Antibody design against translation initiation factor IF-1

The target is translation initiation factor IF-1 from an Acidobacteriota bacterium, a small protein that helps start protein synthesis. The binding site spans several strands and their neighboring loops, with a mix of charged, polar and hydrophobic side chains.

Target sequence: MSGADDAYLGVVVEQLPDALFAVRLDDSNRRIVAHVDGSPRRNFVRLLPGDRVTVELTTQNRKRGRITRRGSGA

Starting antibody Fv: VH: EVKLEESGAELVRPGASVTLSCAASGYTFTDHAMHWVKQPPVGGLEWIGTLDPKYDFTAYNQNFKGRATLTADKSSSTAYMELRSLTSEDSAVYYCTREQLYVIRNDVVFALDYWGQGTSVTVSS VL: DIQMTQSPSSLSASLGGKVTITCQSSQDISDDIGWYQHKPGKGPRLLIHYASRLQPDIPSRFSGSGSGRDYSFSISNLEPEDTATYYCLQELQGPLTFGAGTKLELK

Structure prediction before any mutation:
């Protein structure tokens, strides 16, 4: 198993209530619900559908994640 | 009324390519991903891949890796599937189908809520 | 890949009766399963999503249930138009995978 949380690339497909986001993971095509990393300095408050993100999924619930980075890294 | 109108039947030779089209109407084309599904003459349904026409994101079944390409033309609300290097095993009916997202409490799920009528592809020598 | 084992492969049933079709997934799919009806010459029709949620305009005699890896689909008060092939589809992750199908015939 990877570390505490696996990192996955994806795209924001919908903004949800309570500052949550629906994300489509690139490799698995899985839909997950993610919240933004708790750092207020990260530009995530402006996430929009279509934004590419890096998401860390929890080991306990593979349908939940934390957005840790905006952009594809490329 | 949501409609997905697929292109007409195709008769092609082995080794050739075919491009199938799926014209969408009755909804905002870019608000929904489009999937493609194969139905061979014998056997059940096989998922080929998904394209999100708003952002051009694709995912493919590995069984079609390198042979299928999904595209869309947003101005005409039309999805396309190109299938290359055809063999007799590609003889099938091919469906396009619309993805609908559902937000259900603490979950985001989807289903394939509208389907085209199918395009018959026959690969023969 | 997630495998969907659908049973039975075919059914013969009487008008007004009830049938039940099952799908077992190779792993927990968290209710991310749809049930589709397919008649020759037409595209499939979505009946149920998220294991048990009936689509608009689908009669309530269609129902779905289950959780985890074990899911069921039932048709009660069978009518002649219910003659079709029925498929489950796991909608959790790619590659999306269908059950092998159940061909229902009315006697």

Binder residues are marked HC (heavy chain) or LC (light chain), and unmarked residues belong to the target. Numbering runs sequentially along each chain. All structures and effects on binding here are a model's predictions, and none is a measurement. Each trial is compared with the parent sequence, the best design up to that point.

1. Do HC D107E and LC L92V sacrifice predicted binding strength? Yes, it drops. In the parent sequence, HC D107 in CDR-H3 forms a salt bridge with K63, and LC L92 in CDR-L3 rests against R30 and K63. The swaps lengthen the acid and shorten the hydrophobic side chain, which may spoil the fit around K63, but the variant cannot be placed reliably. Neither swap is kept.

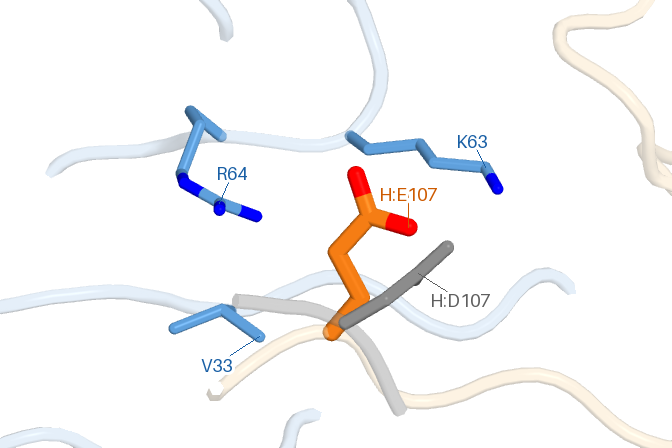
HC D107E near target V33, K63 and R64, with the old side chain gray, the new one orange and target residues blue. In every panel, a dashed line is a polar contact in that particular model; a bond that most other predictions lack is treated as absent in the text.

2. True or false: HC N106G with LC S30Y would cost the binder some predicted binding. False; it gains. HC G106 in CDR-H3 retains the hydrogen bond to R64, which uses the binder's backbone and needs no side chain. In CDR-L1, LC S30 only grazes K63, whereas LC Y30 packs against it, as suits a ring beside lysine's long hydrocarbon stem. HC D107 also gains a salt bridge with R64, and HC V108 meets R31. Both swaps enter the parent sequence.

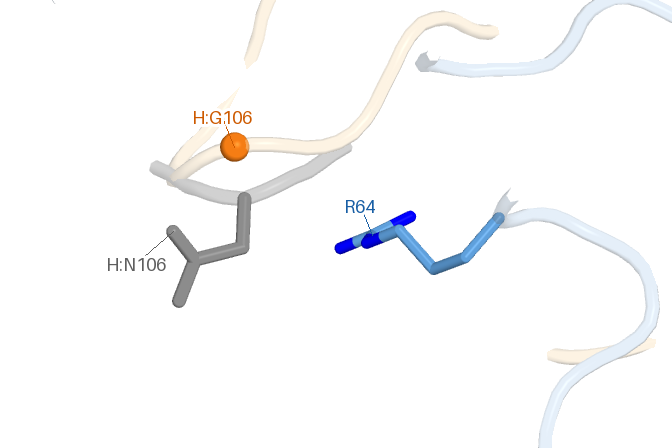
HC N106G beside target R64.

3. If we make HC H35S and HC F57W, do we lose predicted affinity? Yes, it falls. HC H35 in CDR-H1 only brushes N29, while HC F57 in CDR-H2 lies against V11, R24 and R52. Tryptophan may be too bulky there, or serine may leave a gap, but no dependable pose emerges to show which. The parent sequence stands.

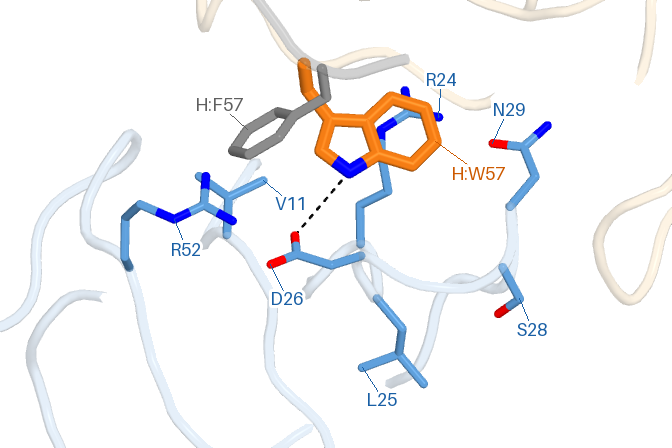
HC F57W among target V11, R24, D26, N29 and R52.

4. Do HC L101F and HC G106N sacrifice modelled binding strength? Yes, a great deal. HC L101 in CDR-H3 lightly touches E14 and R31, and HC G106 bonds to R64 through its backbone. The variant has no trustworthy pose. Asparagine makes that same bond in the starting design, so suspicion leans toward the bulkier phenylalanine, though neither swap is tested alone. Both are dropped.

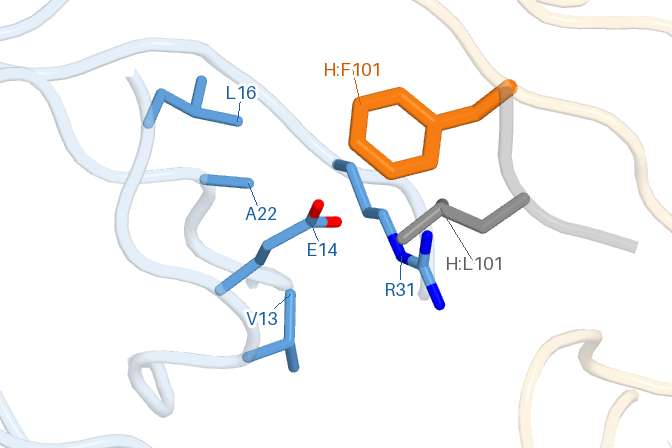
HC L101F near target V13, E14, L16, A22 and R31.

5. True or false: LC D32Y with LC Q93I would cost the binder some predicted binding. True, and the loss is large. LC D32 in CDR-L1 forms a salt bridge with K63, and LC Q93 in CDR-L3 hydrogen-bonds to R30. Tyrosine lacks the charge and isoleucine the polar tip, so both basic residues probably lose a partner, although the model cannot settle on a pose. The swaps are discarded.

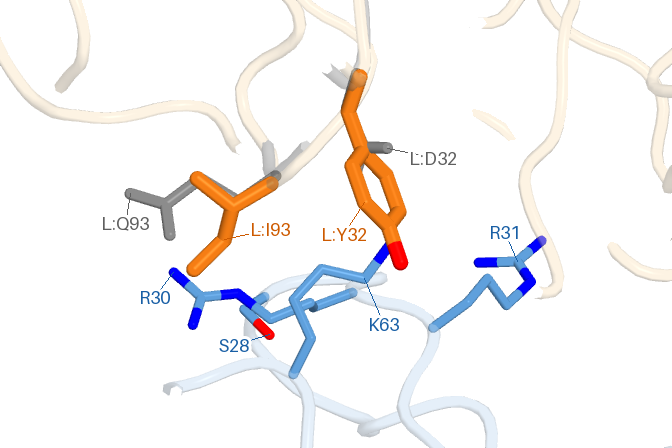
LC Q93I and LC D32Y, laid onto the parent sequence's pose, with target S28, R30, R31 and K63.

6. If we make HC T58Y and LC Q93E, do we lose predicted affinity? No, we gain it. Glutamate has nearly the shape of glutamine but carries a negative charge, so the hydrogen bond to R30 becomes a salt bridge, and LC E93 also packs against S28. HC position 58 in CDR-H2 has no lasting target contact before or after. The charge pair is the likelier explanation, and both swaps are carried forward.

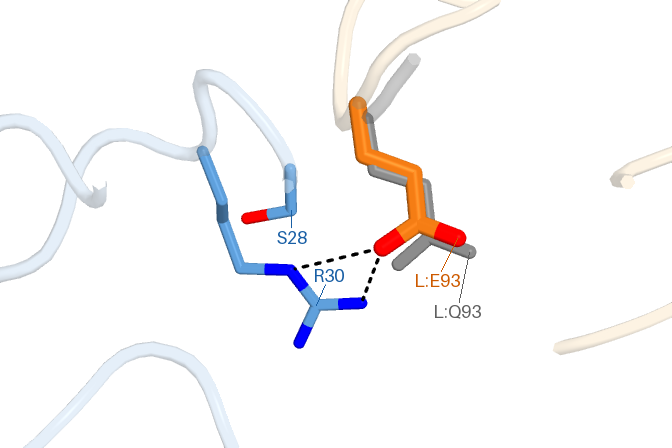
LC Q93E with target S28 and R30.

7. Do HC G106R and LC Y30R sacrifice computed binding strength? Yes, severely. In the parent sequence, HC G106 bonds to R64 and LC Y30 leans on K63. The swaps bring positive charges to a stretch already holding R62, K63 and R64. Repulsion is plausible, but remains an inference without a reliable pose. Neither is adopted.

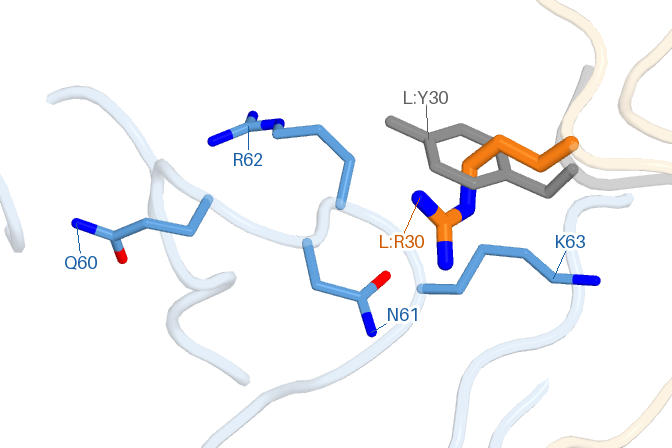
LC Y30R near target Q60, N61, R62 and K63.

8. True or false: HC D107E with LC G94L would cost the binder some predicted binding. True; much is lost. HC D107 pairs with R64, and LC G94 in CDR-L3 makes a backbone-to-backbone hydrogen bond with S28. Leucine might crowd that close approach, and the longer acid now appears in a second losing pair. The variant's placement is too uncertain to separate these ideas, and the parent sequence stays.

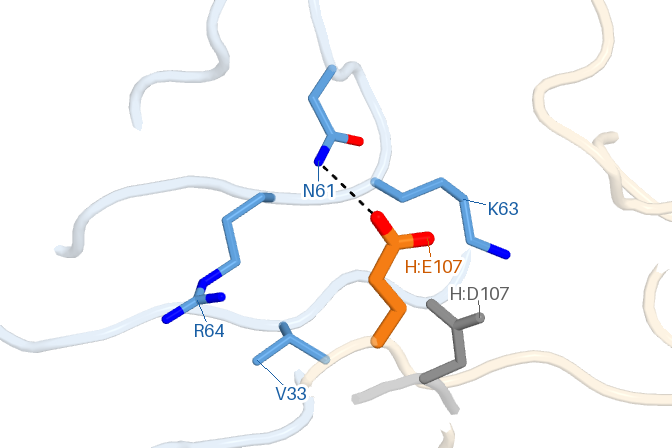
HC D107E near target V33, N61, K63 and R64.

9. If we make HC Y55F and LC E93R, do we lose predicted affinity? Yes, it falls sharply. In CDR-H2, HC F55 keeps the tyrosine's packing against V13, P49 and G50 and adds V11. LC R93 still touches S28, but puts a positive charge beside R30 in place of the salt bridge. That reversal probably drives the loss, despite a new hydrogen bond from HC T50 to N29. Both swaps are set aside.

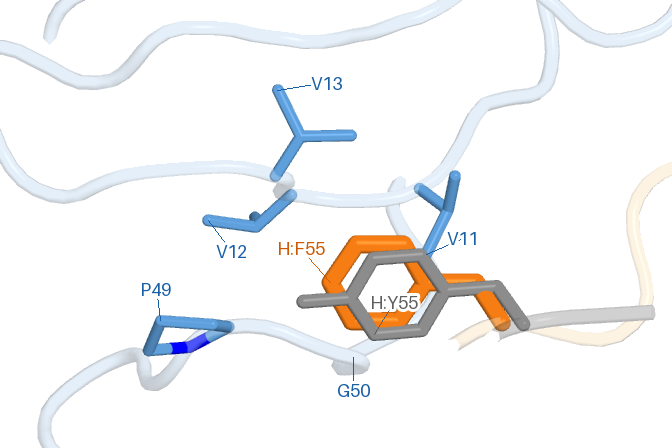
HC Y55F with target V11, V12, V13, P49 and G50.

10. Do LC D32E and LC L92V sacrifice predicted binding strength? Yes, by a wide margin. LC E32 preserves both the packing and the salt bridge with K63. LC L92 packs against R30 and K63, but the shorter valine merely skims N29 and R30. The visible damage is thus at LC position 92, where leucine's reach seems to matter. Neither swap is retained.

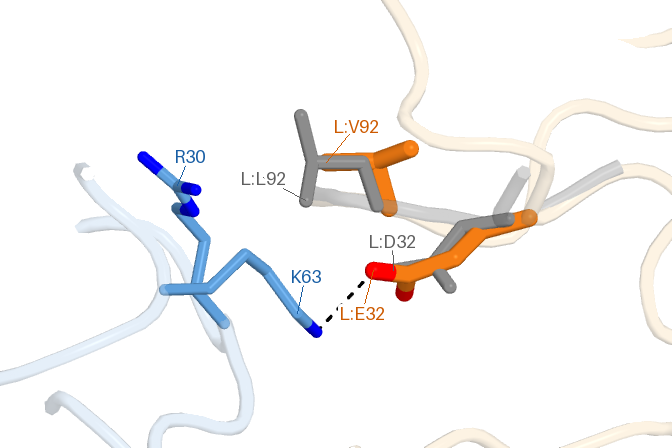
LC L92V and LC D32E with target R30 and K63.

11. True or false: HC F57W with LC E93L would cost the binder some modelled binding. True, and heavily so. HC F57 sits against V11, R24 and D26, while LC E93 touches S28 and pairs with R30. Leucine cannot form that salt bridge, and tryptophan may again be oversized, though no credible pose is available to check. The parent sequence is unchanged.

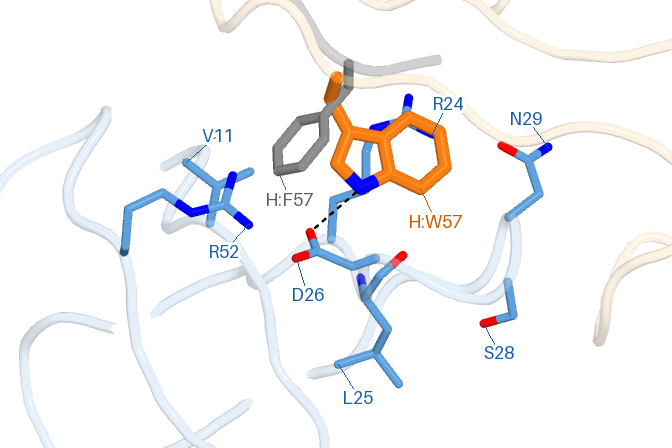
HC F57W among target V11, R24, D26, N29 and R52.

12. If we make HC A33G and HC Y55T, do we lose predicted affinity? Yes, it declines. Glycine gives up the faint contact of HC A33 in CDR-H1 with R24. HC T55 reaches V11 and G50 but not V13 or P49, which the tyrosine ring covers, and HC V103 loses its packing against L16. The smaller side chains probably leave this hydrophobic surface less well covered. Both are dropped.

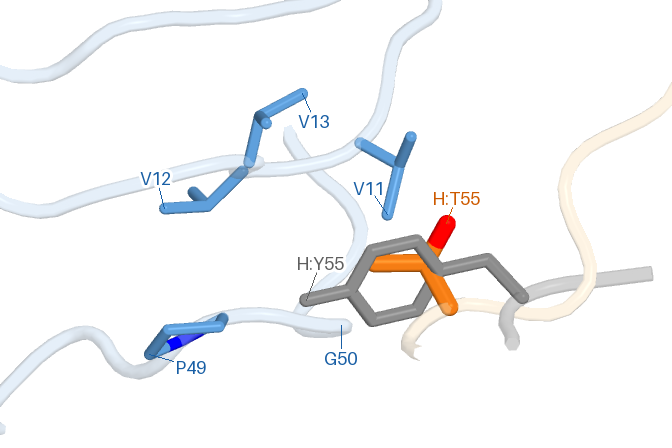
HC Y55T with target V11, V12, V13, P49 and G50.

13. Do HC V109H and LC L92V sacrifice computed binding strength? Yes, substantially. HC position 109 in CDR-H3 only brushes K63 with either side chain. LC V92 again trades leucine's packing against R30 and K63 for glancing contacts, and LC D32 stops packing against K63. Valine has now lost with three different partners, which points to it as a liability. Neither swap survives.

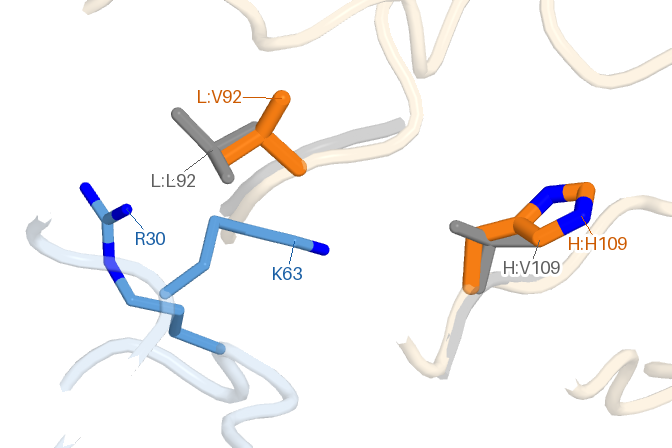
LC L92V and HC V109H with target R30 and K63.

14. True or false: HC Y55R with HC L101P would cost the binder some predicted binding. True; the drop is steep. HC Y55 covers V13, P49 and G50, and HC L101 grazes V13, E14 and R31. Arginine brings charge to a nonpolar patch, and proline could distort CDR-H3, but the pose is too uncertain to show either effect. The parent sequence remains.

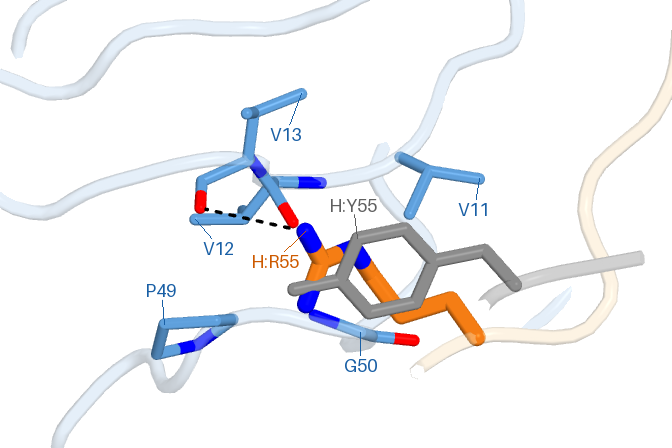
HC Y55R near target V11, V12, V13, P49 and G50.

15. If we make HC F57Y and LC G94T, do we lose predicted affinity? No, it rises. HC Y57 keeps R24 and D26, trades V11 for N29, and hydrogen-bonds to the D26 backbone. LC T94 retains the backbone bond with S28, adds another bond to that residue's backbone and packs against N29. Both new hydroxyls appear to suit this polar loop. Elsewhere, HC Y55 shifts from V13 and P49 to V11, HC D107 regains K63, and HC E99 loses a salt bridge with R24. Both swaps are kept.

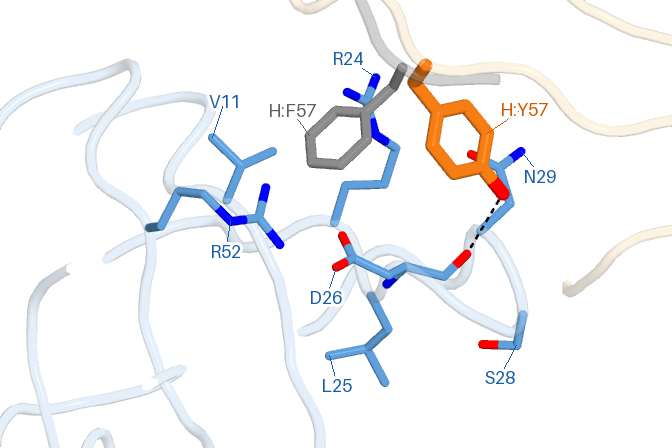
HC F57Y among target V11, R24, D26, S28 and N29.

16. Do HC D52E and HC F110R sacrifice predicted binding strength? No, it improves. In CDR-H2, the longer HC E52 keeps the salt bridge with R24 and adds one with R31. In CDR-H3, HC R110 gives up phenylalanine's packing against R31 and hydrogen-bonds to the side chain and backbone of N29. It sits near the like-charged R31, a cost the glutamate may offset. HC Y57 switches from packing against N29 to hydrogen-bonding with it, while HC D107 loses K63. Both swaps join the parent sequence.

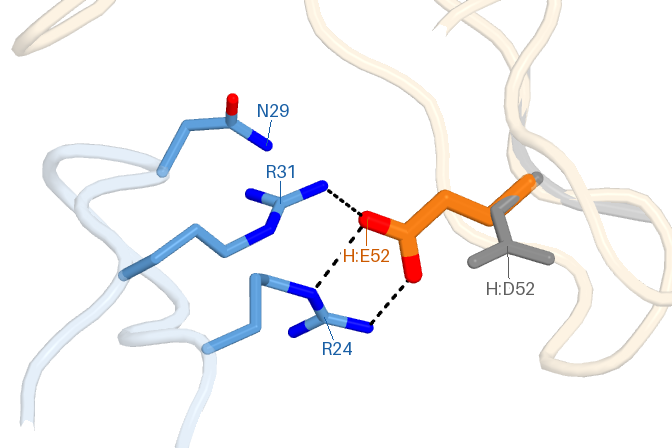
HC D52E with target R24, N29 and R31.

17. True or false: HC E99M with LC Y30F would cost the binder some predicted binding. True, and the loss is large. HC E99 in CDR-H3 forms a salt bridge with R31, and LC Y30 lies against R62 and K63. Phenylalanine keeps the ring, whereas methionine removes the charge, so the latter seems more disruptive, though no reliable pose confirms it. Neither swap is kept.

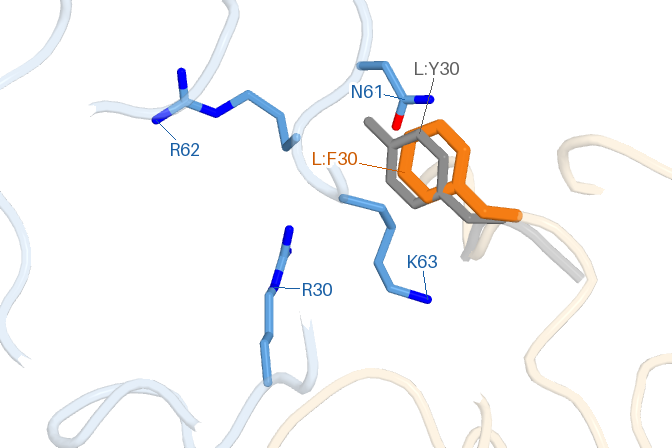
LC Y30F, laid onto the parent sequence's pose, near target R30, N61, R62 and K63.

The best design comes from trial 16 and carries HC D52E, F57Y, T58Y, N106G and F110R with LC S30Y, Q93E and G94T. It is predicted to bind far better than the start, with a confidently modelled interface.

Final sequence: VH: EVKLEESGAELVRPGASVTLSCAASGYTFTDHAMHWVKQPPVGGLEWIGTLEPKYDYYAYNQNFKGRATLTADKSSSTAYMELRSLTSEDSAVYYCTREQLYVIRGDVVRALDYWGQGTSVTVSS VL: DIQMTQSPSSLSASLGGKVTITCQSSQDIYDDIGWYQHKPGKGPRLLIHYASRLQPDIPSRFSGSGSGRDYSFSISNLEPEDTATYYCLQELETPLTFGAGTKLELK

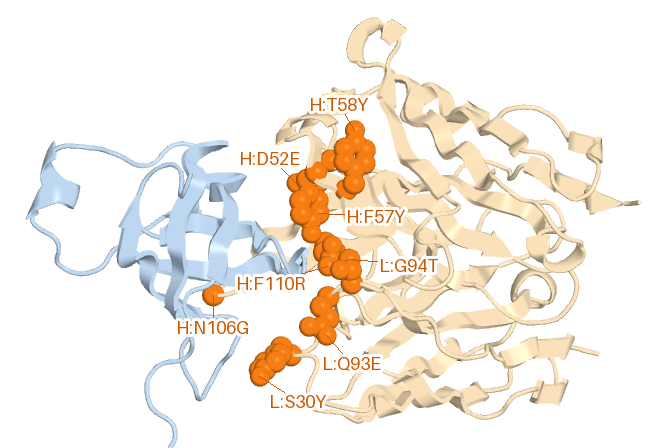
The final complex, with the target pale blue, the binder pale orange and side chains that differ from the start as orange spheres.

Because the swaps come in pairs, each position's share is an inference. The predictions favor acids facing the target's basic residues: HC E52 for R24 and R31, HC E99 for R31, HC D107 for R64, LC D32 for K63 and LC E93 for R30. They also favor hydrogen bonding to the D26 to N29 loop through HC Y57, HC R110 and LC T94, and glycine at HC position 106, where the backbone meets R64.

For packing, the predictions favor rings at HC Y55 against V11 and G50 and at LC Y30 against R62 and K63, leucine at LC position 92 across R30 and K63, and HC L101, V103 and V108 over L16, A22, R31 and V33. They disfavor removing or reversing the acids, shrinking LC L92 or HC Y55, lengthening HC D107, and placing tryptophan at HC position 57. New positive charge near the basic residues also fares poorly, except for HC R110, which has hydrogen-bond partners and acids nearby.